# Nanobody mutations against a bacterial BrnT family toxin

Target, a BrnT family toxin: MFYEWDDSKAQVNAIKHGVEFKKIGQFDWDTAVVDLDHRKDFVESRYIAAGYIKDRLHIAVFTIRDENVSLIGLLKANSREIKRYEKKT

Starting nanobody binder, numbered sequentially along the chain: QVQLVESGGGLVQAGGTLKLSCAASGSISNVLTEAWYRQAPGKQRELVASIVAGRIIEYADSVKGRFTISKDNAENTLYLRMNSLKPEDTAVYYCKATATRGDDQYDYWGQGTQVTVSS

The two are predicted to dock like this:
Amino acid sequence: MFYEWDDSKAQVNAIKHGVEFKKIGQFDWDTAVVDLDHRKDFVESRYIAAGYIKDRLHIAVFTIRDENVSLIGLLKANSREIKRYEKKT
Amino acid sequence: QVQLVESGGGLVQAGGTLKLSCAASGSISNVLTEAWYRQAPGKQRELVASIVAGRIIEYADSVKGRFTISKDNAENTLYLRMNSLKPEDTAVYYCKATATRGDDQYDYWGQGTQVTVSS
Repeated sequence: MFYEWDDSKAQVNAIKHGVEFKKIGQFDWDTAVVDLDHRKDFVESRYIAAGYIKDRLHIAVFTIRDENVSLIGLLKANSREIKRYEKKT
Repeated sequence: QVQLVESGGGLVQAGGTLKLSCAASGSISNVLTEAWYRQAPGKQRELVASIVAGRIIEYADSVKGRFTISKDNAENTLYLRMNSLKPEDTAVYYCKATATRGDDQYDYWGQGTQVTVSS
């Protein structure tokens, strides 16, 4: 298993952000920008990736468990996130 | 079509150092994970070290502080530097790359290189 997630979190994310978690399979990792999420969650590290799904930049929030990407959030990038991505690429 | 080829294995005394290389014969699109595994005789293959999304590095507890995974993108080569080797590190070492394309996942495995650590 490569991607995993909690189905209840996926449902909340779809209602809140309009994005189904299964779209992560189309995420472009070749051009993604990945950073550590510096929020104070000492239980496990979280990561934030900015990357394209088709022609639209998305933000994926995830952790790593047993080599799997455990997805926490997936949303379309806002204008600030797009500008930040463009400066880094 | 793309092959992964490991090299750098051999016989070394305990406390010694080896550096393994894994070269890819071509480029692999949308690689999410690059990793080293090992399998000792009579044991299951186990993860040693991985790089996820080109940035996130994880180690098995048994090798932390002794082994270092790295990638040279210009040479398209994955490395494992192994310091302070122990007889327990004796195994065949394999490199693995995992790529995603839509709903599909593709695993690429090398053929393995033997590491033997003598007392």

All structures and outcomes here are computed, with each verdict resting on a predicted interface rather than a laboratory measurement.

## T to I at position 98, Q to K at position 105

With I98 and K105 in CDR3, the design comes out ahead of the start in the prediction and becomes the baseline. Both positions keep their packing against target F2. I98 also reaches target E67, and the positive K105 forms a salt bridge with that acid. The pose shifts, adding CDR2 contacts and shedding some in CDR1, so neither mutation can be credited alone.

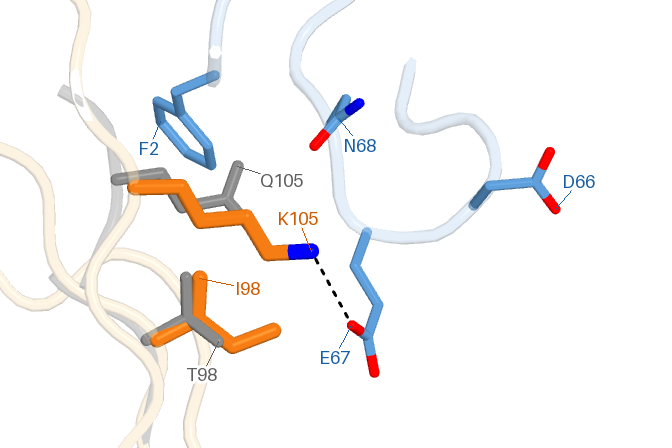
The mutations at 98 and 105 near target F2 and E67, with the old binder laid onto the new pose, old side chains gray, new ones orange and target residues blue. These views use one predicted model apiece and draw its polar contacts as dashes; only those that persist from model to model count as bonds in the text.

## V to I at position 52, D to G at position 103

The prediction puts I52 with G103 ahead, and both are carried forward. In CDR2, I52 meets target Y47 and I64 as valine did, perhaps filling the space better. G103 in CDR3 keeps the backbone hydrogen bond to target F2, while binder N30 regains one to the backbone of target F27. The mutations' separate effects are unknown.

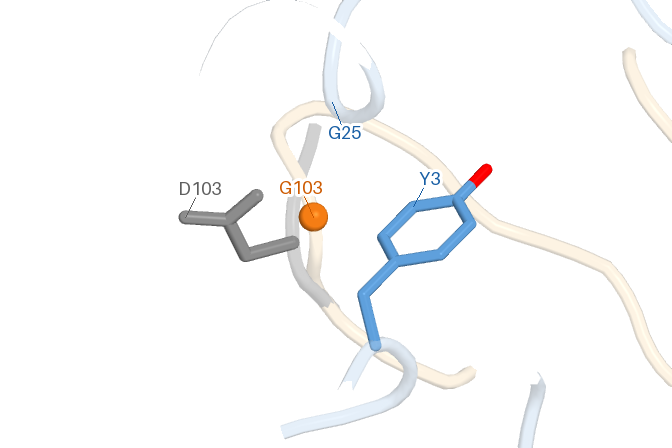
D to G at position 103, with target Y3 and G25.

## D to S at position 107

S107 comes out about level, leaving the baseline unchanged. It removes a CDR3 negative charge from beside target E67 and makes no steady contact itself. However, binder K105 loses its salt bridge to E67, which may cancel any relief from repulsion.

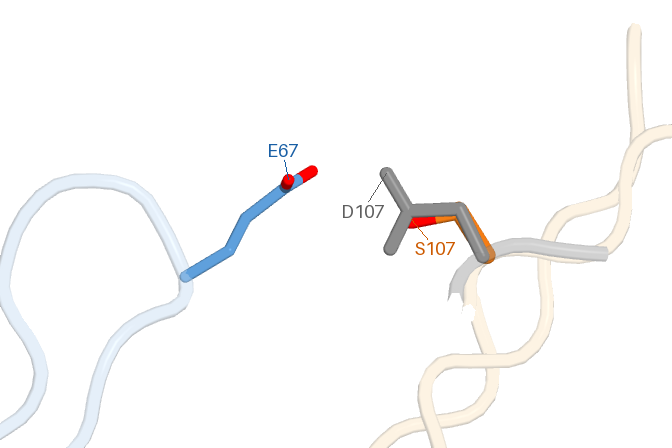
D to S at position 107, with target E67.

## K to R at position 96, K to T at position 105

R96 with T105 falls far behind in the prediction and is dropped. Both CDR3 lysines formed salt bridges with target E67, whereas their replacements only lie against target F2, even though arginine keeps the charge. The pose also moves. Losing both bridges is a plausible cause.

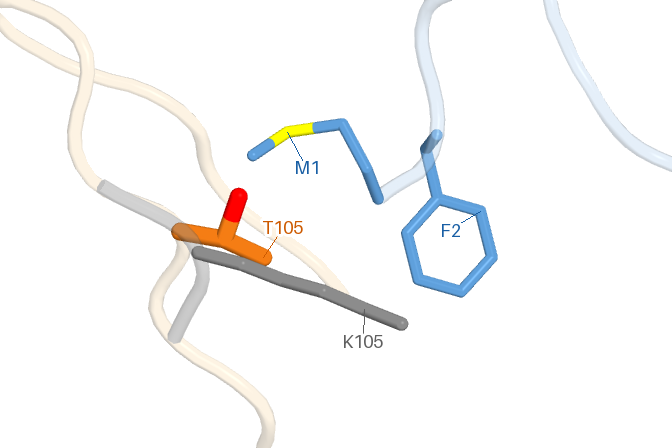
K to T at position 105 near target M1 and F2, with the old binder laid onto the new pose.

## S to K at position 29, N to Y at position 30

Placing K29 and Y30 in CDR1 leaves the design far behind the baseline. Position 29 only grazes target D30, before and after. The small amide of N30 hydrogen-bonded to the backbone of target F27, W29 and D30. Tyrosine instead rests on target D28 and D30, keeping just a bond from its own backbone. The lost network is the likelier cause, although the mutations are not separated.

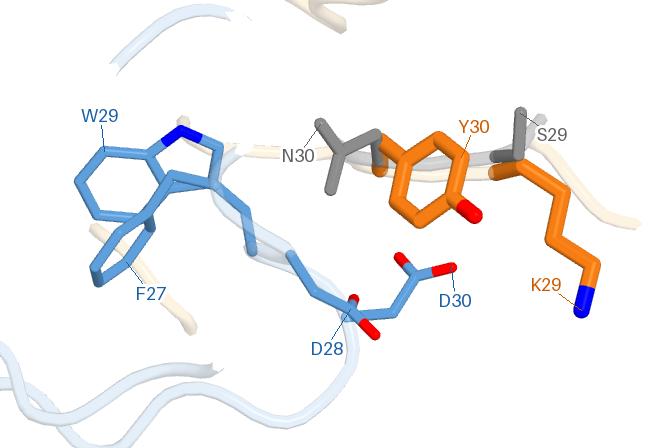
S to K at position 29 and N to Y at position 30, with target F27, D28, W29 and D30.

## L to Y at position 32

Y32 comes out far behind. Leucine at this CDR1 position sits against target F2 and W29. Tyrosine keeps both and adds target I64 and V69, but binder I56 loses touch with target L36. The ring may be too bulky or polar for this hydrophobic patch, despite touching more of it.

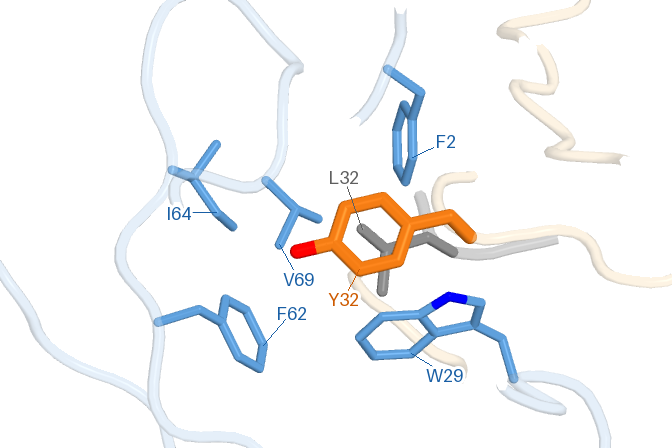
L to Y at position 32, with target F2, W29, I64 and V69.

## I to V at position 52, G to W at position 103

V52 with W103 trails the baseline in the prediction. Valine still contacts target Y47 and I64. Tryptophan keeps the backbone bond to target F2, spreads over target M1, Y3, K22 and G25, and hydrogen-bonds to the K22 backbone. Binder N30 loses its bond to target F27. Either mutation could be responsible.

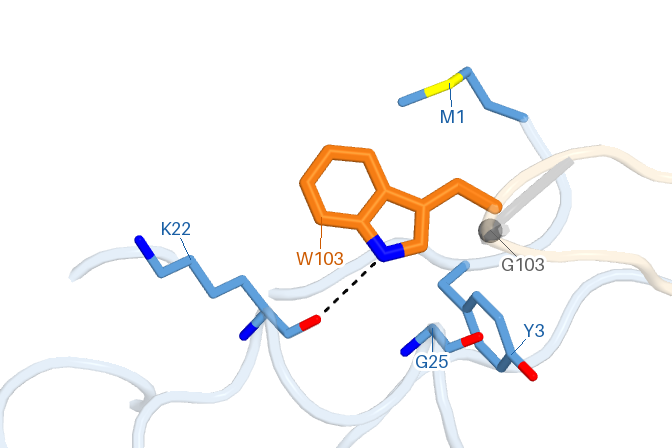
G to W at position 103, with target M1, Y3, K22 and G25.

## K to V at position 105

V105 comes out far behind, and the complex cannot be modelled with confidence. Lysine offered a long hydrocarbon stem to target F2 and a charged tip to target E67. Short, uncharged valine cannot fill both roles, which probably explains the setback.

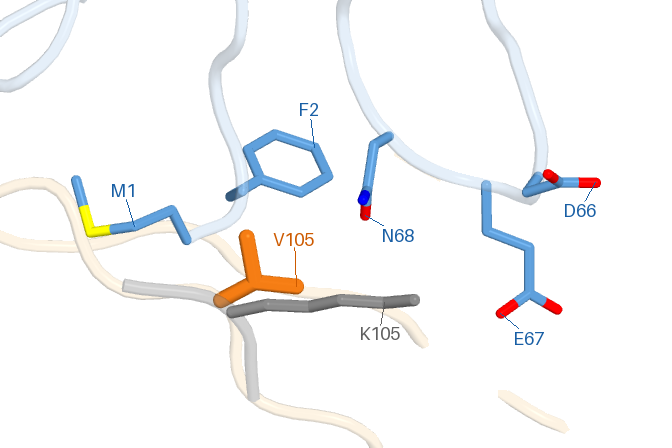
K to V at position 105, laid onto the baseline pose near target F2 and E67.

## I to R at position 98

The prediction places R98 far behind. Arginine retains isoleucine's contacts with target F2 and E67 and adds hydrogen bonds to target N68 and the backbone of D66 and E67. However, binder K105 loses its salt bridge, and binder I52 parts from target I64. A long cation here may disturb the neighboring lysine more than its new bonds repay.

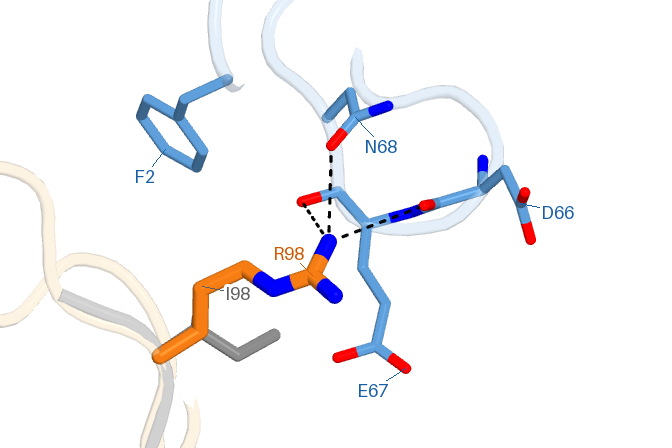
I to R at position 98, with target F2, D66, E67 and N68.

## K to Y at position 105

Y105 also ends up far behind. The ring lies against target F2 and Y3, with a hydrogen bond to the Y3 backbone, but the salt bridge to target E67 is gone. The pose shifts, and CDR2 gives up contacts with target V33, V34 and Y47. Together with the valine result, this suggests that packing cannot replace the charge.

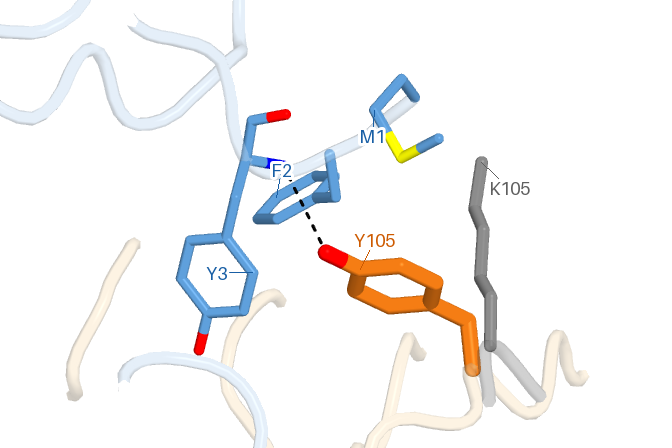
K to Y at position 105 near target M1, F2 and Y3, with the old binder laid onto the new pose.

## G to A at position 102

A102 comes out roughly even and is not kept. Both residues merely brush target G25, so this CDR3 position seems to have room for a methyl group but little use for it.

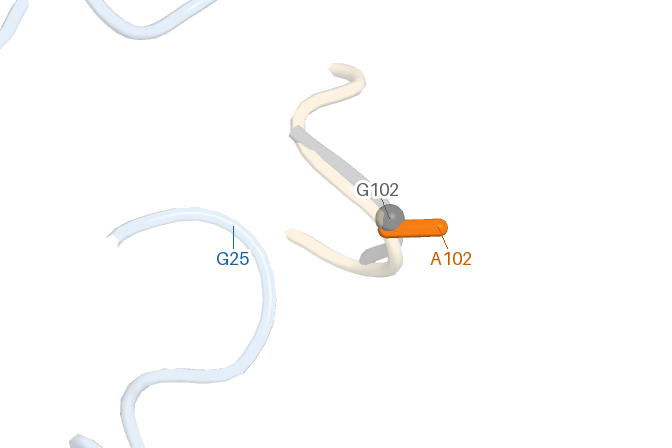
G to A at position 102, with target G25.

## A to G at position 53

G53 comes out ahead in the prediction and joins the baseline. Alanine in this CDR2 position pressed against target V34, which glycine scarcely reaches. The contacts do not explain the gain, though glycine's small size or backbone freedom may help the loop settle.

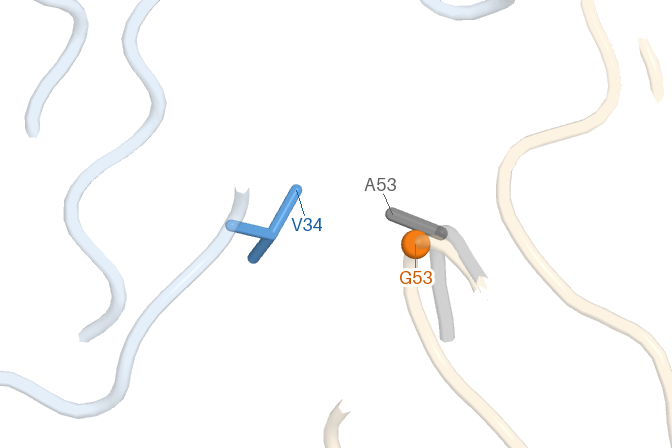
A to G at position 53, with target V34.

## L to D at position 32

D32 falls far behind the new baseline, with no reliable placement on the target. Leucine's contacts with target F2 and W29 are hydrophobic, and burying a carboxylate beside those rings is probably costly. Given the tyrosine result, the site appears to favor a medium-sized nonpolar residue.

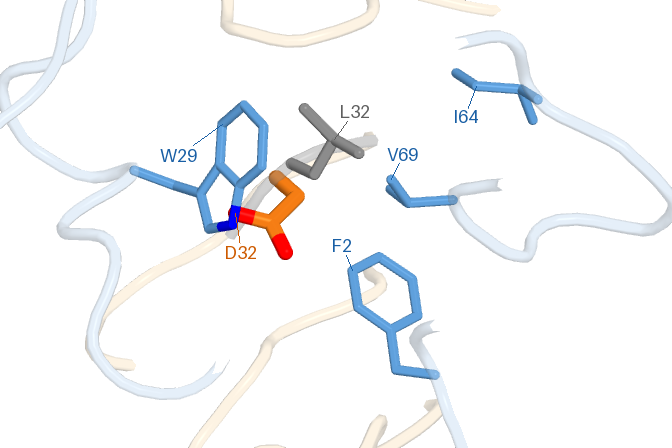
L to D at position 32, laid onto the baseline pose near target F2, W29, I64 and V69.

## I to L at position 56, K to Y at position 96

L56 with Y96 comes out far behind, and the modelled binding arrangement is uncertain. I56 in CDR2 fitted against target V34, D35, L36 and Y47, while K96 paired with target E67. Leucine branches differently and tyrosine lacks the charge, so either could be the cause.

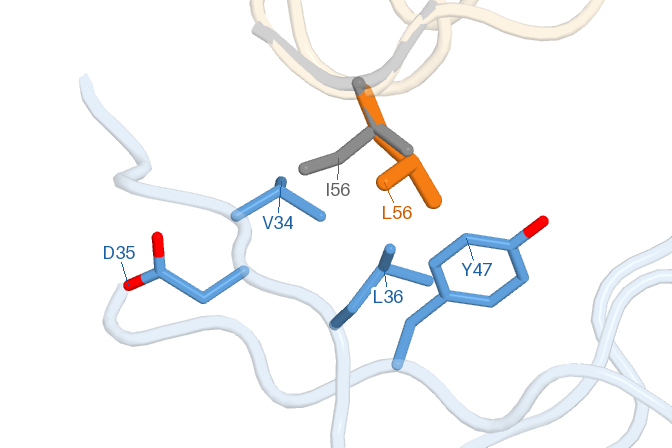
I to L at position 56, laid onto the baseline pose near target V34, D35, L36 and Y47.

## R to Y at position 55

Y55 lands behind in the prediction. Arginine in CDR2 lay against target V33, hydrogen-bonded to the V34 backbone and formed a salt bridge with target D35. Tyrosine only skims V34 and D35. Those interactions apparently outweigh any repulsion between arginine and nearby target K88.

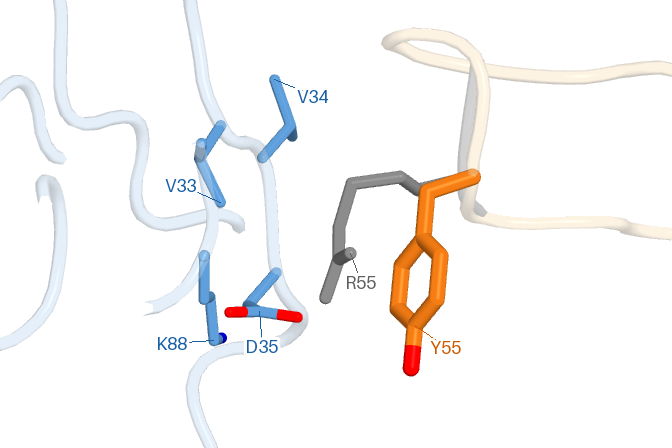
R to Y at position 55, with target V33, V34, D35 and K88.

## G to R at position 103, D to A at position 104

R103 with A104 about matches the baseline, which stays. Arginine adds packing on target Y3 and W5, while position 104 remains marginal to the interface. The backbone bond from 103 to target F2 persists, as with every residue tried there, so it seems independent of the side chain.

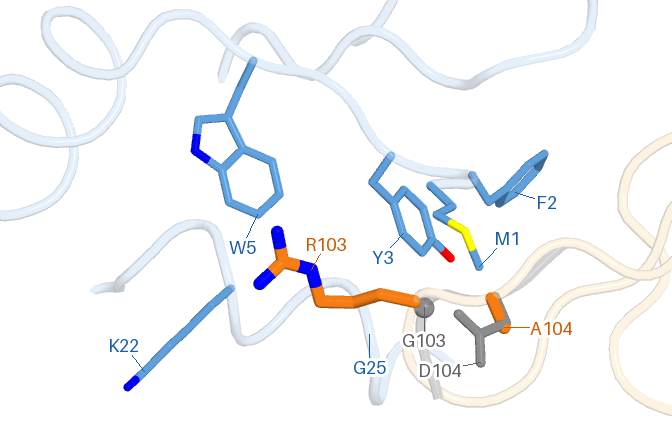
G to R at position 103 and D to A at position 104, with target M1, F2, Y3 and W5.

## S to R at position 29

R29 comes out neither ahead nor behind and is not adopted. It turns a glancing contact with target D30 into a salt bridge, perhaps too exposed to water to add much. Tolerance of a cation here further implicates Y30 in the earlier CDR1 pair.

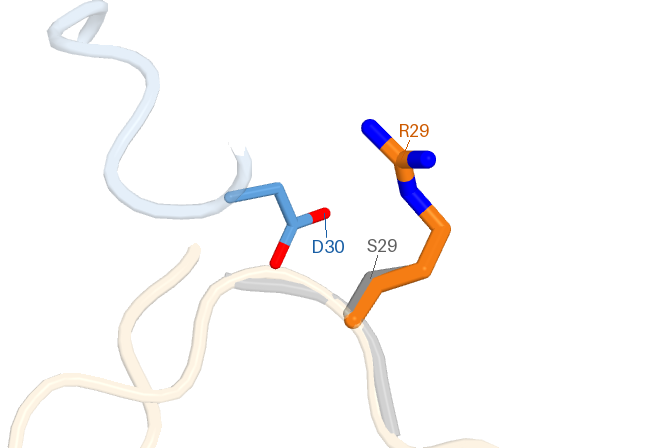
S to R at position 29, with target D30.

## V to Y at position 31

The prediction leaves Y31 far behind. Valine only lightly touched target W29 and D30, and tyrosine finds no lasting partner. Binder N30 loses its bond to the target F27 backbone, so the ring may act indirectly by unsettling CDR1.

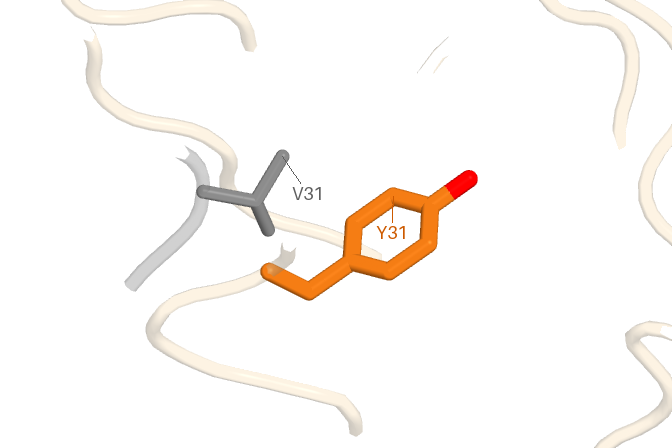
V to Y at position 31, with no target residue close enough to be drawn.

## The resulting design

The best design carries I52, G53, I98, G103 and K105. It comes out far ahead of the start in the prediction, with a confidently modelled interface.

Its sequence: QVQLVESGGGLVQAGGTLKLSCAASGSISNVLTEAWYRQAPGKQRELVASIIGGRIIEYADSVKGRFTISKDNAENTLYLRMNSLKPEDTAVYYCKAIATRGGDKYDYWGQGTQVTVSS

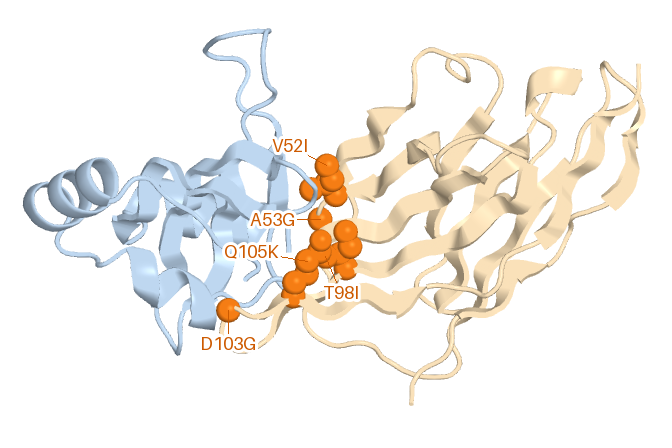
The final complex, with the target pale blue, the binder pale orange and side chains that differ from the start as orange spheres.

## What the predictions favor

The predictions favor aliphatic binder side chains on the target's hydrophobic surfaces: L32 against F2 and W29, I98 against F2, I52 against Y47 and I64, and I56 along V34 to L36. Glycine is preferred to alanine at binder position 53.

They also favor well-placed polar partners. Binder K105 and K96 pair with target E67, although K96 was never changed alone, and binder Y37 hydrogen-bonds to the same acid. Binder R55 pairs with target D35, while binder N30 and the backbone at 103 hydrogen-bond to the target's main chain.

Changes to avoid include tyrosine at binder positions 31, 32, 55 and probably 30, aspartate at 32, arginine at 98, and loss of the lysine at 105. Extra contacts at the edges, from positions 29 and 103, bring no predicted gain in the designs tried.